The target is peptide deformylase from Planctomycetota.

Target sequence: MEILLYPDPRLQVACTPVGEVDGSVRALVGRMLELMFAHRGVGLAAPQVGVAARLFVASPGFDPEDCRVFINPRIVAASGVQEGDEGCLSFPEISCKLKRSARVTIEALDLAGRTFSQEAEELAARIYQHEIDHLDGRLLVDRMGSMARLAHRRALRDLQQRFEKARTT

Starting nanobody: QVQLVESGGGLVQPGRSLRLSCAASGYDISDLLMAWYRQAPGKQRELVASIFGSGRAKYADSVKGRFTISRDNGKNTVYLQMNSLKPEDTAVYYCNVILEDYWGQGTQVTVSS

The two are predicted to dock like this:
């Protein structure tokens, strides 16, 4: 299992809801957590590993004691504004300032298939909004303003060329 | 339904060793992030060690160098080898999947003269 890099088209699919939270979903979550930690990430969405399912994992504290899974998540409330640096494992070495809601409330299923609701602020809220974007096929590059796109145009082009070269090899 | 059964606890003298086992049934734990926790009387449950499906492990500072977490996916089982036991290691030890919130009875480890 590997993390897909921009512009892999599998990153831009709208993911489908998970039906039953079964053994295959649990195994996927375990592999995603391992991959997320190995790459020093604080969040990872299923499309980033080539699975078009509406789930993501997170560890805002970057610690096995602070692991979270969100299955079929949706934001049910959002308030405030924050601006801060945001990166993505699918855009290596790219970081830009993005505005997000400062607070969100998310409803999702846990690994037992139970519905839960969680409020989040600041970093956790940023992470969750970022990962839910992935589930909707929206990427970091889609959130960049024109100045951020210009500042990173070479890095984005290099990723595109790297992807095209890998396809022809 | 998953069942995790901890075993291997007991009463031992300081400096001795114990090996805890966590046998899983109901589903395959081979790819799961597994962990051992402990809870001493009057304290909150704490993470002791965790192990990824690959076998990569992490440890609490208090047990690093003394405890080893391992897995045998063929037996659907996770282990905790506890060497150089101290009275401070006295606790009920629990095994769980990271992100699961149900807990078994655990296995008691008592380290005392």
């Amino acid at each position: 299992m590997e993390i897909l890099l921009y512009p892999d088209p599998r990153l831009q699919v709208a993911c489908t809801p998970v039906g039953e939270v079964d053994g295959s979903v649990r195994a996927l979550v375990g592999r995603m957590l391992e991959l997320m930690f190995a790459h020093r990430g604080v969040g990872l969405a299923a499309p980033q590993v080539g699975v078009a399912a509406r789930l993501f994992v997170a560890s805002p504290g970057f610690d096995p004691e602070d692991c979270r899974v969100f299955i079929n998540p949706r934001i049910v409330a959002a308030s405030g504004v924050q601006e801060g640096d945001e990166g993505c494992l699918s855009f290596p070495e790219i970081s830009c300032k993005l505005k997000r809601s400062a607070r969100v409330t998310i409803e999702a299923l846990d690994l037992a298939g139970r519905t839960f609701s969680q409020e989040a602020e600041e970093l956790a809220a940023r992470i969750y909004q970022h990962e839910i974007d992935h589930l909707d096929g929206r990427l970091l590059v889609d959130r960049m303003g024109s100045m951020a796109r210009l500042a990173h145009r070479r890095a984005l082009r290099d990723l595109q060329q790297r992807f095209e070269k890998a396809r022809t090899t | 339904q998953v069942q995790l059964v901890e075993s291997g606890g007991g009463l031992v003298q300081p400096g001795r060793s114990l090996r805890l086992s966590c046998a899983a049934s109901g589903y395959d734990i081979s790819d799961l992030l597994m962990a051992w926790y402990r809870q001493a009387p009057g304290k909150q449950r704490e993470l002791v060690a965790s192990i990824f499906g690959s076998g990569r492990a992490k440890y609490a500072d208090s047990v690093k160098g003394r405890f080893t977490i391992s897995r045998d996916n063929g037996k659907n089982t996770v282990y905790l080898q506890m060497n150089s036991l101290k009275p401070e290691d006295t606790a009920v030890y629990y095994c769980n999947v990271i992100l699961e919130d149900y807990w078994g009875q655990g296995t008691q480890v008592t380290v005392s003269s």

All structures and binding outcomes here are computational predictions, and none has been measured.

The first candidate changes isoleucine 98 to tryptophan in the nanobody's CDR3 (numbering is sequential along each chain), and predicted affinity is much lower. Ile98 rests against the target's Cys67, whereas the mutant cannot be placed reliably on the target. The indole ring may simply be too large for the space beside that loop. The starting nanobody remains the baseline.

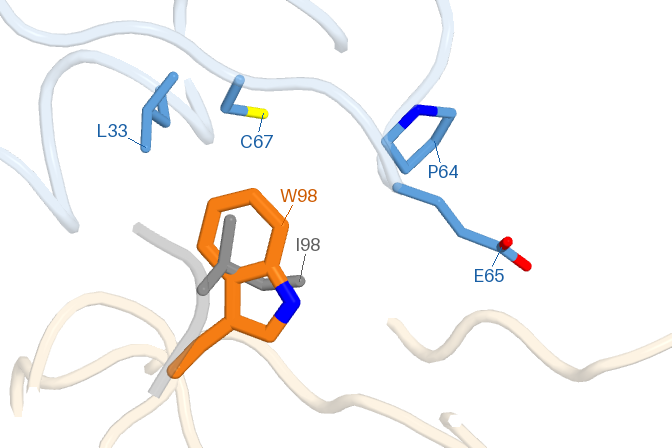
Isoleucine 98 to tryptophan near target Leu33, Pro64, Glu65 and Cys67, with the old side chain in gray, the new one in orange and target residues in blue. Throughout, dashed lines are the polar contacts of just the one model drawn; some don't hold up in repeat predictions, and the text doesn't count them.

Mutating glycine 53 to proline in CDR2 is predicted to be deleterious. Gly53 only grazes the target's Glu34. Proline packs against it, and the binder's Glu100 also picks up target Leu111, so the contacts alone don't explain the loss. Proline may restrict a backbone that needs glycine's freedom, and the mutation is dropped.

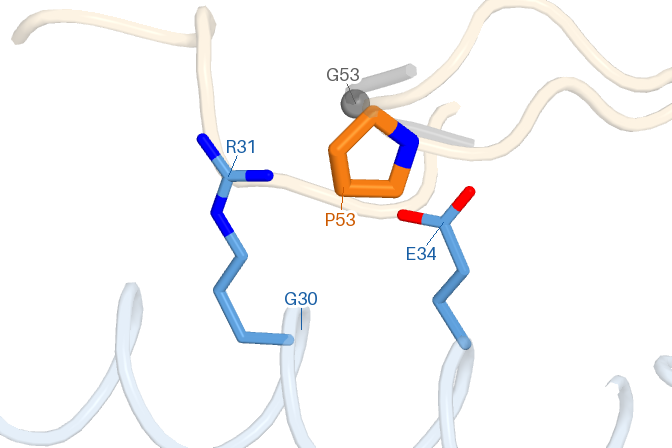
Glycine 53 to proline, with target Gly30, Arg31 and Glu34.

Next door, serine 54 to glycine gives higher predicted affinity and becomes the baseline. The serine's side-chain hydrogen bond to target Glu34 goes, but the backbone one stays. Elsewhere, binder Tyr27 gains a hydrogen bond to target Arg26, binder Leu99 trades target Val69 for Leu33, and binder Glu100 reaches target Leu111. The binder's Ile98 leaves target Cys67, and its Asp101 loses a salt bridge to target Arg114. My reading is that a more flexible CDR2 turn lets the whole nanobody settle differently.

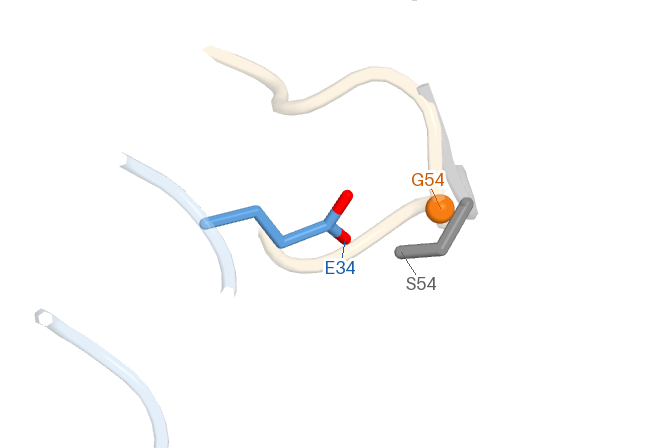
Serine 54 to glycine, with target Glu34.

On this new baseline, glycine 53 to lysine is predicted to be strongly deleterious. The glycine's faint contact with target Glu34 might suggest room for a salt bridge, but no dependable binding mode emerges with lysine. Since proline also loses here, the turn probably favors having no side chain at this position.

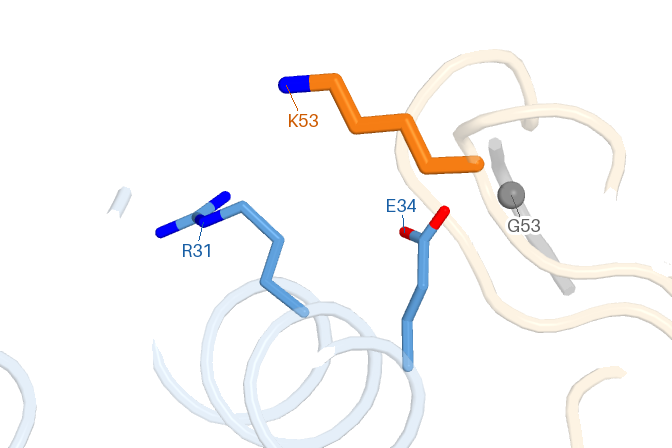
Glycine 53 to lysine, with target Arg31 and Glu34.

In CDR1, aspartate 31 to serine is predicted to be neutral. Asp31 lies against Ala27 and Arg31 on the target's helix, while the shorter serine reaches only Ala27. The Arg31 contact therefore looks dispensable, at least when the replacement is small and polar. The baseline keeps aspartate.

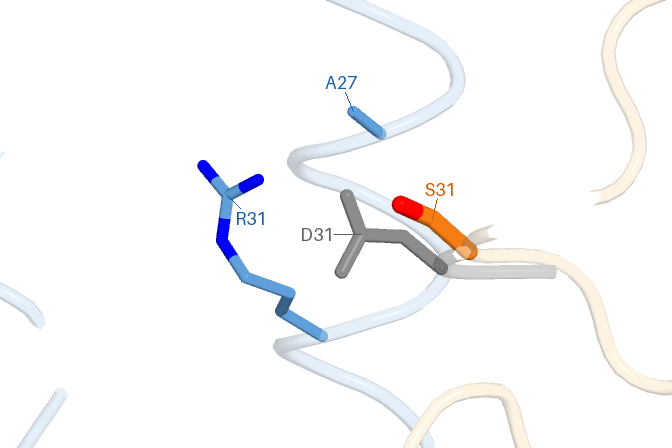
Aspartate 31 to serine, with target Ala27 and Arg31.

Changing lysine 58 to tyrosine in CDR2 lowers predicted affinity sharply. Lys58 leans on the target's Pro64, and although aromatic rings often stack well on proline, the modelled complex with tyrosine is too uncertain to read. A broad, rigid ring may not fit where a flexible chain does.

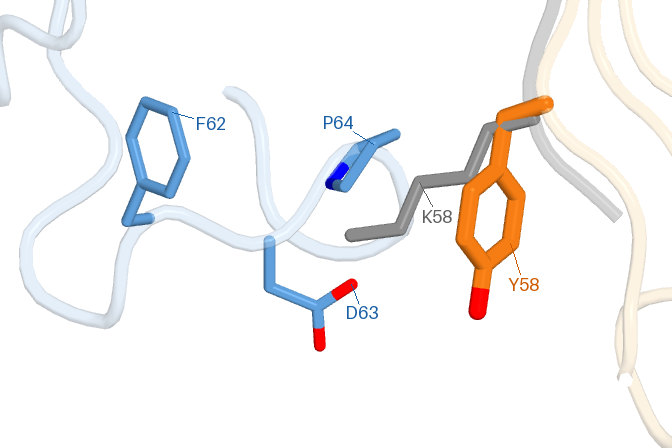
Lysine 58 to tyrosine, with target Phe62, Asp63 and Pro64.

With aspartate 31 to leucine, predicted affinity is far lower. Leucine keeps target Ala27 and loses target Arg31, just as serine does, so that loss alone cannot account for the drop. The hydrogen bond from binder Tyr27 to target Arg26 also disappears. A bulkier, nonpolar side chain may be unsettling CDR1.

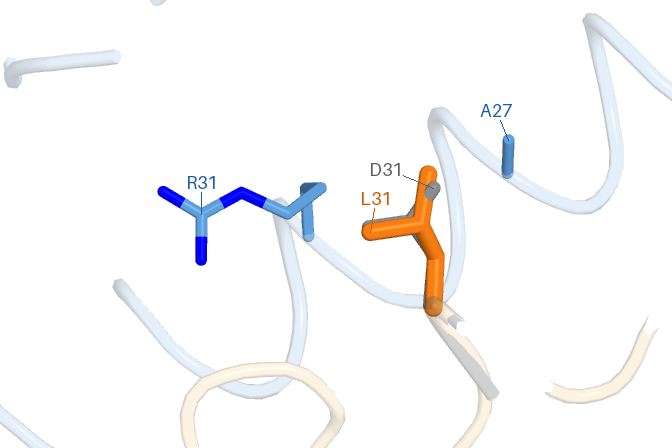
Aspartate 31 to leucine, with target Ala27 and Arg31.

The candidate carrying lysine 58 to methionine has higher predicted affinity, and the mutation joins Gly54 in the baseline. Methionine holds on to target Pro64 and adds target Phe37. In CDR3, Ile98 regains target Cys67, and Leu99 shifts from target Leu33 back to Val69. Methionine is slender and flexible like lysine but uncharged, which plausibly suits this hydrophobic patch without demanding the room that tyrosine would.

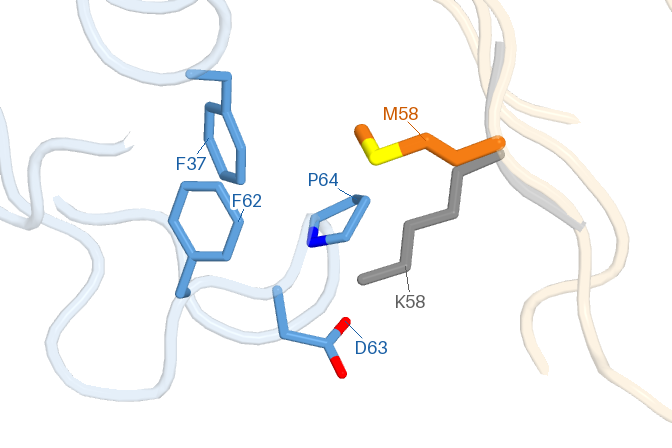
Lysine 58 to methionine, with target Phe37, Phe62, Asp63 and Pro64.

Also in CDR2, phenylalanine 52 to tyrosine is predicted to be highly deleterious. Phe52 sits against Leu33, Glu34 and Phe37 of the target's helix, and adding a single hydroxyl leaves the nanobody without a convincing placement. That polar group would probably be crowded or buried without a hydrogen-bond partner.

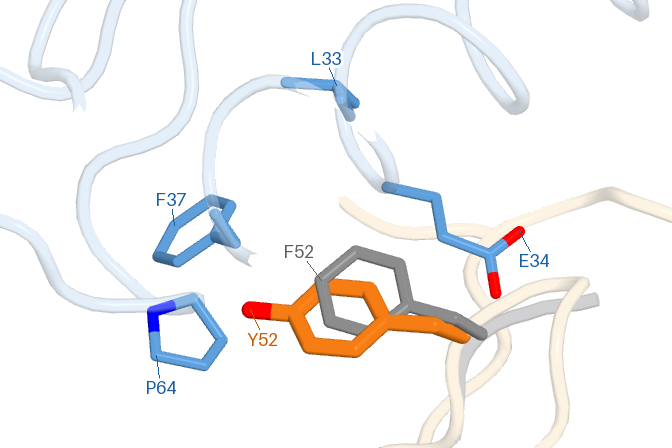
Phenylalanine 52 to tyrosine, laid onto the earlier design's pose, with target Leu33, Glu34, Phe37 and Pro64.

Mutating the binder's leucine 33 to phenylalanine in CDR1 is predicted to be beneficial. The leucine only brushes the target's own Leu33 and its Cys67, while phenylalanine packs against both and extends to target Pro64. The larger ring appears to fill an underused hydrophobic space between the target's helix and loop. Phe33 is carried forward with Gly54 and Met58.

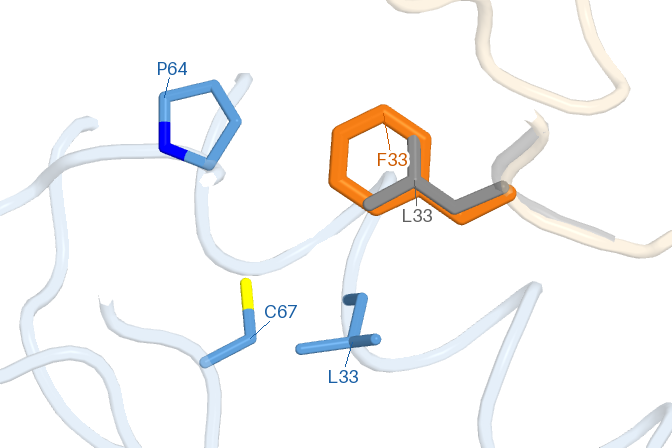
Binder leucine 33 to phenylalanine, with target Leu33, Pro64 and Cys67.

Aspartate 31 to leucine comes up again on the updated baseline, and predicted affinity is again much lower. As before, the contact with target Ala27 survives and the one with target Arg31 does not. This time binder Tyr27 keeps its hydrogen bond, so breaking that bond is not necessary for the penalty. The contacts leave the cause open, though a preference for small polar residues fits aspartate, serine and leucine alike.

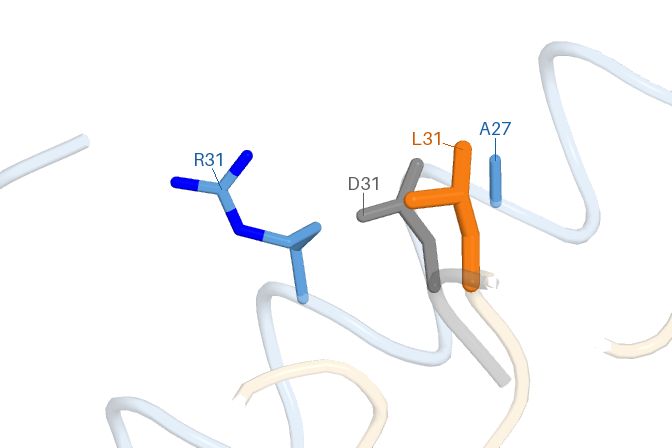
Aspartate 31 to leucine, with target Ala27 and Arg31.

Taking the binder's phenylalanine 33 to tyrosine produces a large fall in predicted affinity. The ring still meets target Leu33 but loses Pro64 and Cys67. The binder's Asp31, Met58 and Glu100 also let go of target Arg31, Phe37 and Leu111, respectively. New contacts fail to compensate: binder Leu32 touches target Ala27, binder Leu47 makes a backbone hydrogen bond to target Glu65, and binder Asp101 pairs with target Arg114. The hydroxyl seems poorly tolerated in this nonpolar spot and may push the nanobody out of register.

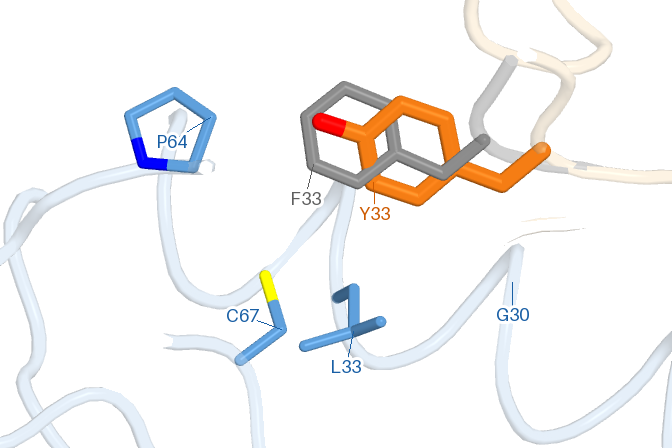
Binder phenylalanine 33 to tyrosine, with target Gly30, Leu33, Pro64 and Cys67.

In CDR3, leucine 99 to phenylalanine is predicted to be strongly deleterious. Leu99 nestles among the target's Cys67, Arg68, Val69 and Leu111, and the mutant yields no trustworthy complex. Unlike binder position 33, where leucine hardly reaches the target, this site is probably already full.

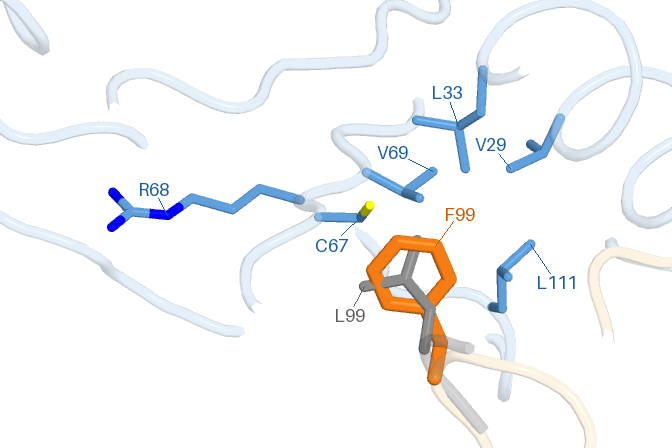
Leucine 99 to phenylalanine, with target Val29, Leu33, Cys67, Arg68, Val69 and Leu111.

Reverting methionine 58 to lysine leaves predicted affinity far below the baseline. Lysine retains target Pro64 but not Phe37, while binder Asp31 loses target Ala27 and binder Phe52 loses target Leu33. This supports the idea that an uncharged, flexible chain suits position 58, and that it still matters with binder Phe33 in place.

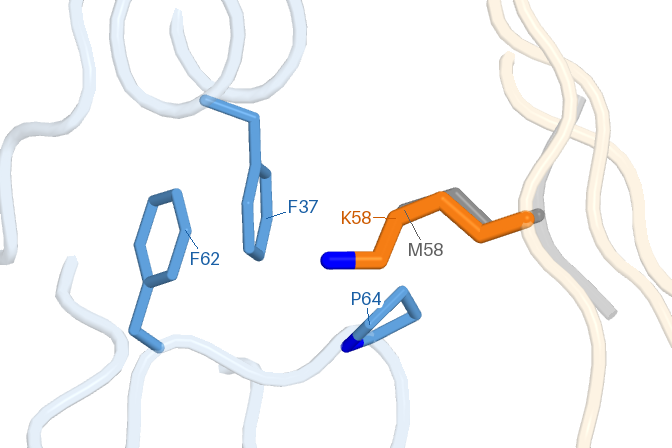
Methionine 58 to lysine, with target Phe37, Phe62 and Pro64.

For tyrosine 27 to arginine in CDR1, predicted affinity is much lower. Tyr27 both lies against the target's Arg26 and hydrogen bonds to it. The mutant has no well-defined position on the target, so the explanation is tentative, but it removes the aromatic ring and would bring two positive charges together.

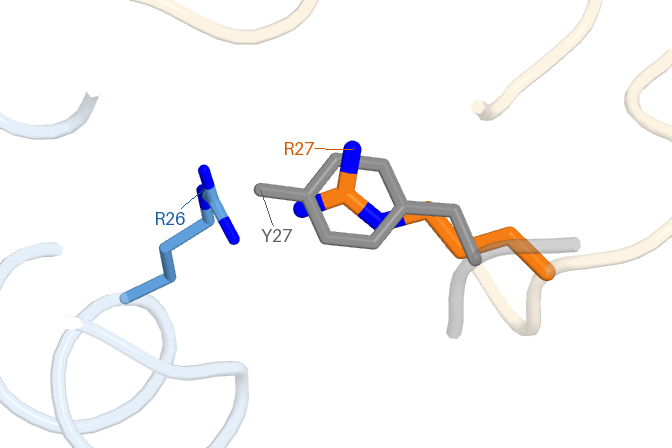
Tyrosine 27 to arginine, with target Arg26.

The best design combines serine 54 to glycine, lysine 58 to methionine and leucine 33 to phenylalanine. Its predicted affinity is much higher than the starting nanobody's, and its interface is modelled with confidence.

Final nanobody: QVQLVESGGGLVQPGRSLRLSCAASGYDISDLFMAWYRQAPGKQRELVASIFGGGRAMYADSVKGRFTISRDNGKNTVYLQMNSLKPEDTAVYYCNVILEDYWGQGTQVTVSS

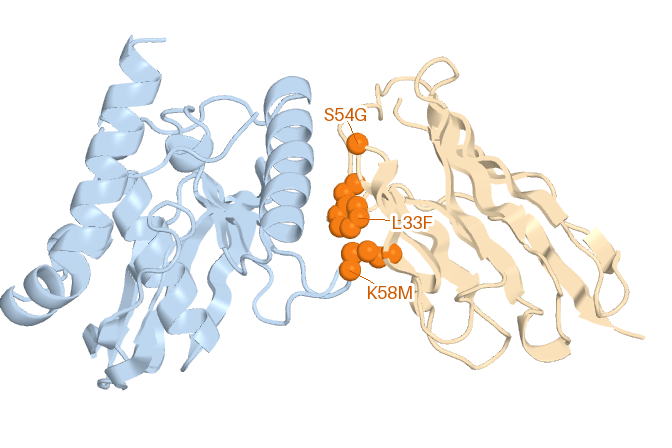
The whole final complex, with the target in pale blue, the binder in pale orange and side chains that differ from the start as orange spheres.

Against this target, the predictions favor closely fitted hydrophobic side chains over the patch formed by its Leu33, Phe37, Pro64 and Cys67. On the binder, that means phenylalanine at 33 and 52, methionine at 58, and the aliphatic Ile98 and Leu99 in CDR3. They also favor glycines at binder positions 53 and 54, where the backbone hydrogen bonds to target Glu34. At the polar edge, target Arg26 takes a hydrogen bond from binder Tyr27 and forms a salt bridge with binder Glu100, while binder position 31 accepts aspartate or serine.

The binder changes predicted to cost affinity are hydroxyls on the rings at 33 and 52, aromatic bulk at 58, 98 or 99, positive charge at 27, 53 or 58, proline at 53 and leucine at 31. Extra size appears to help only where there is room for it and the added group matches the surface it meets.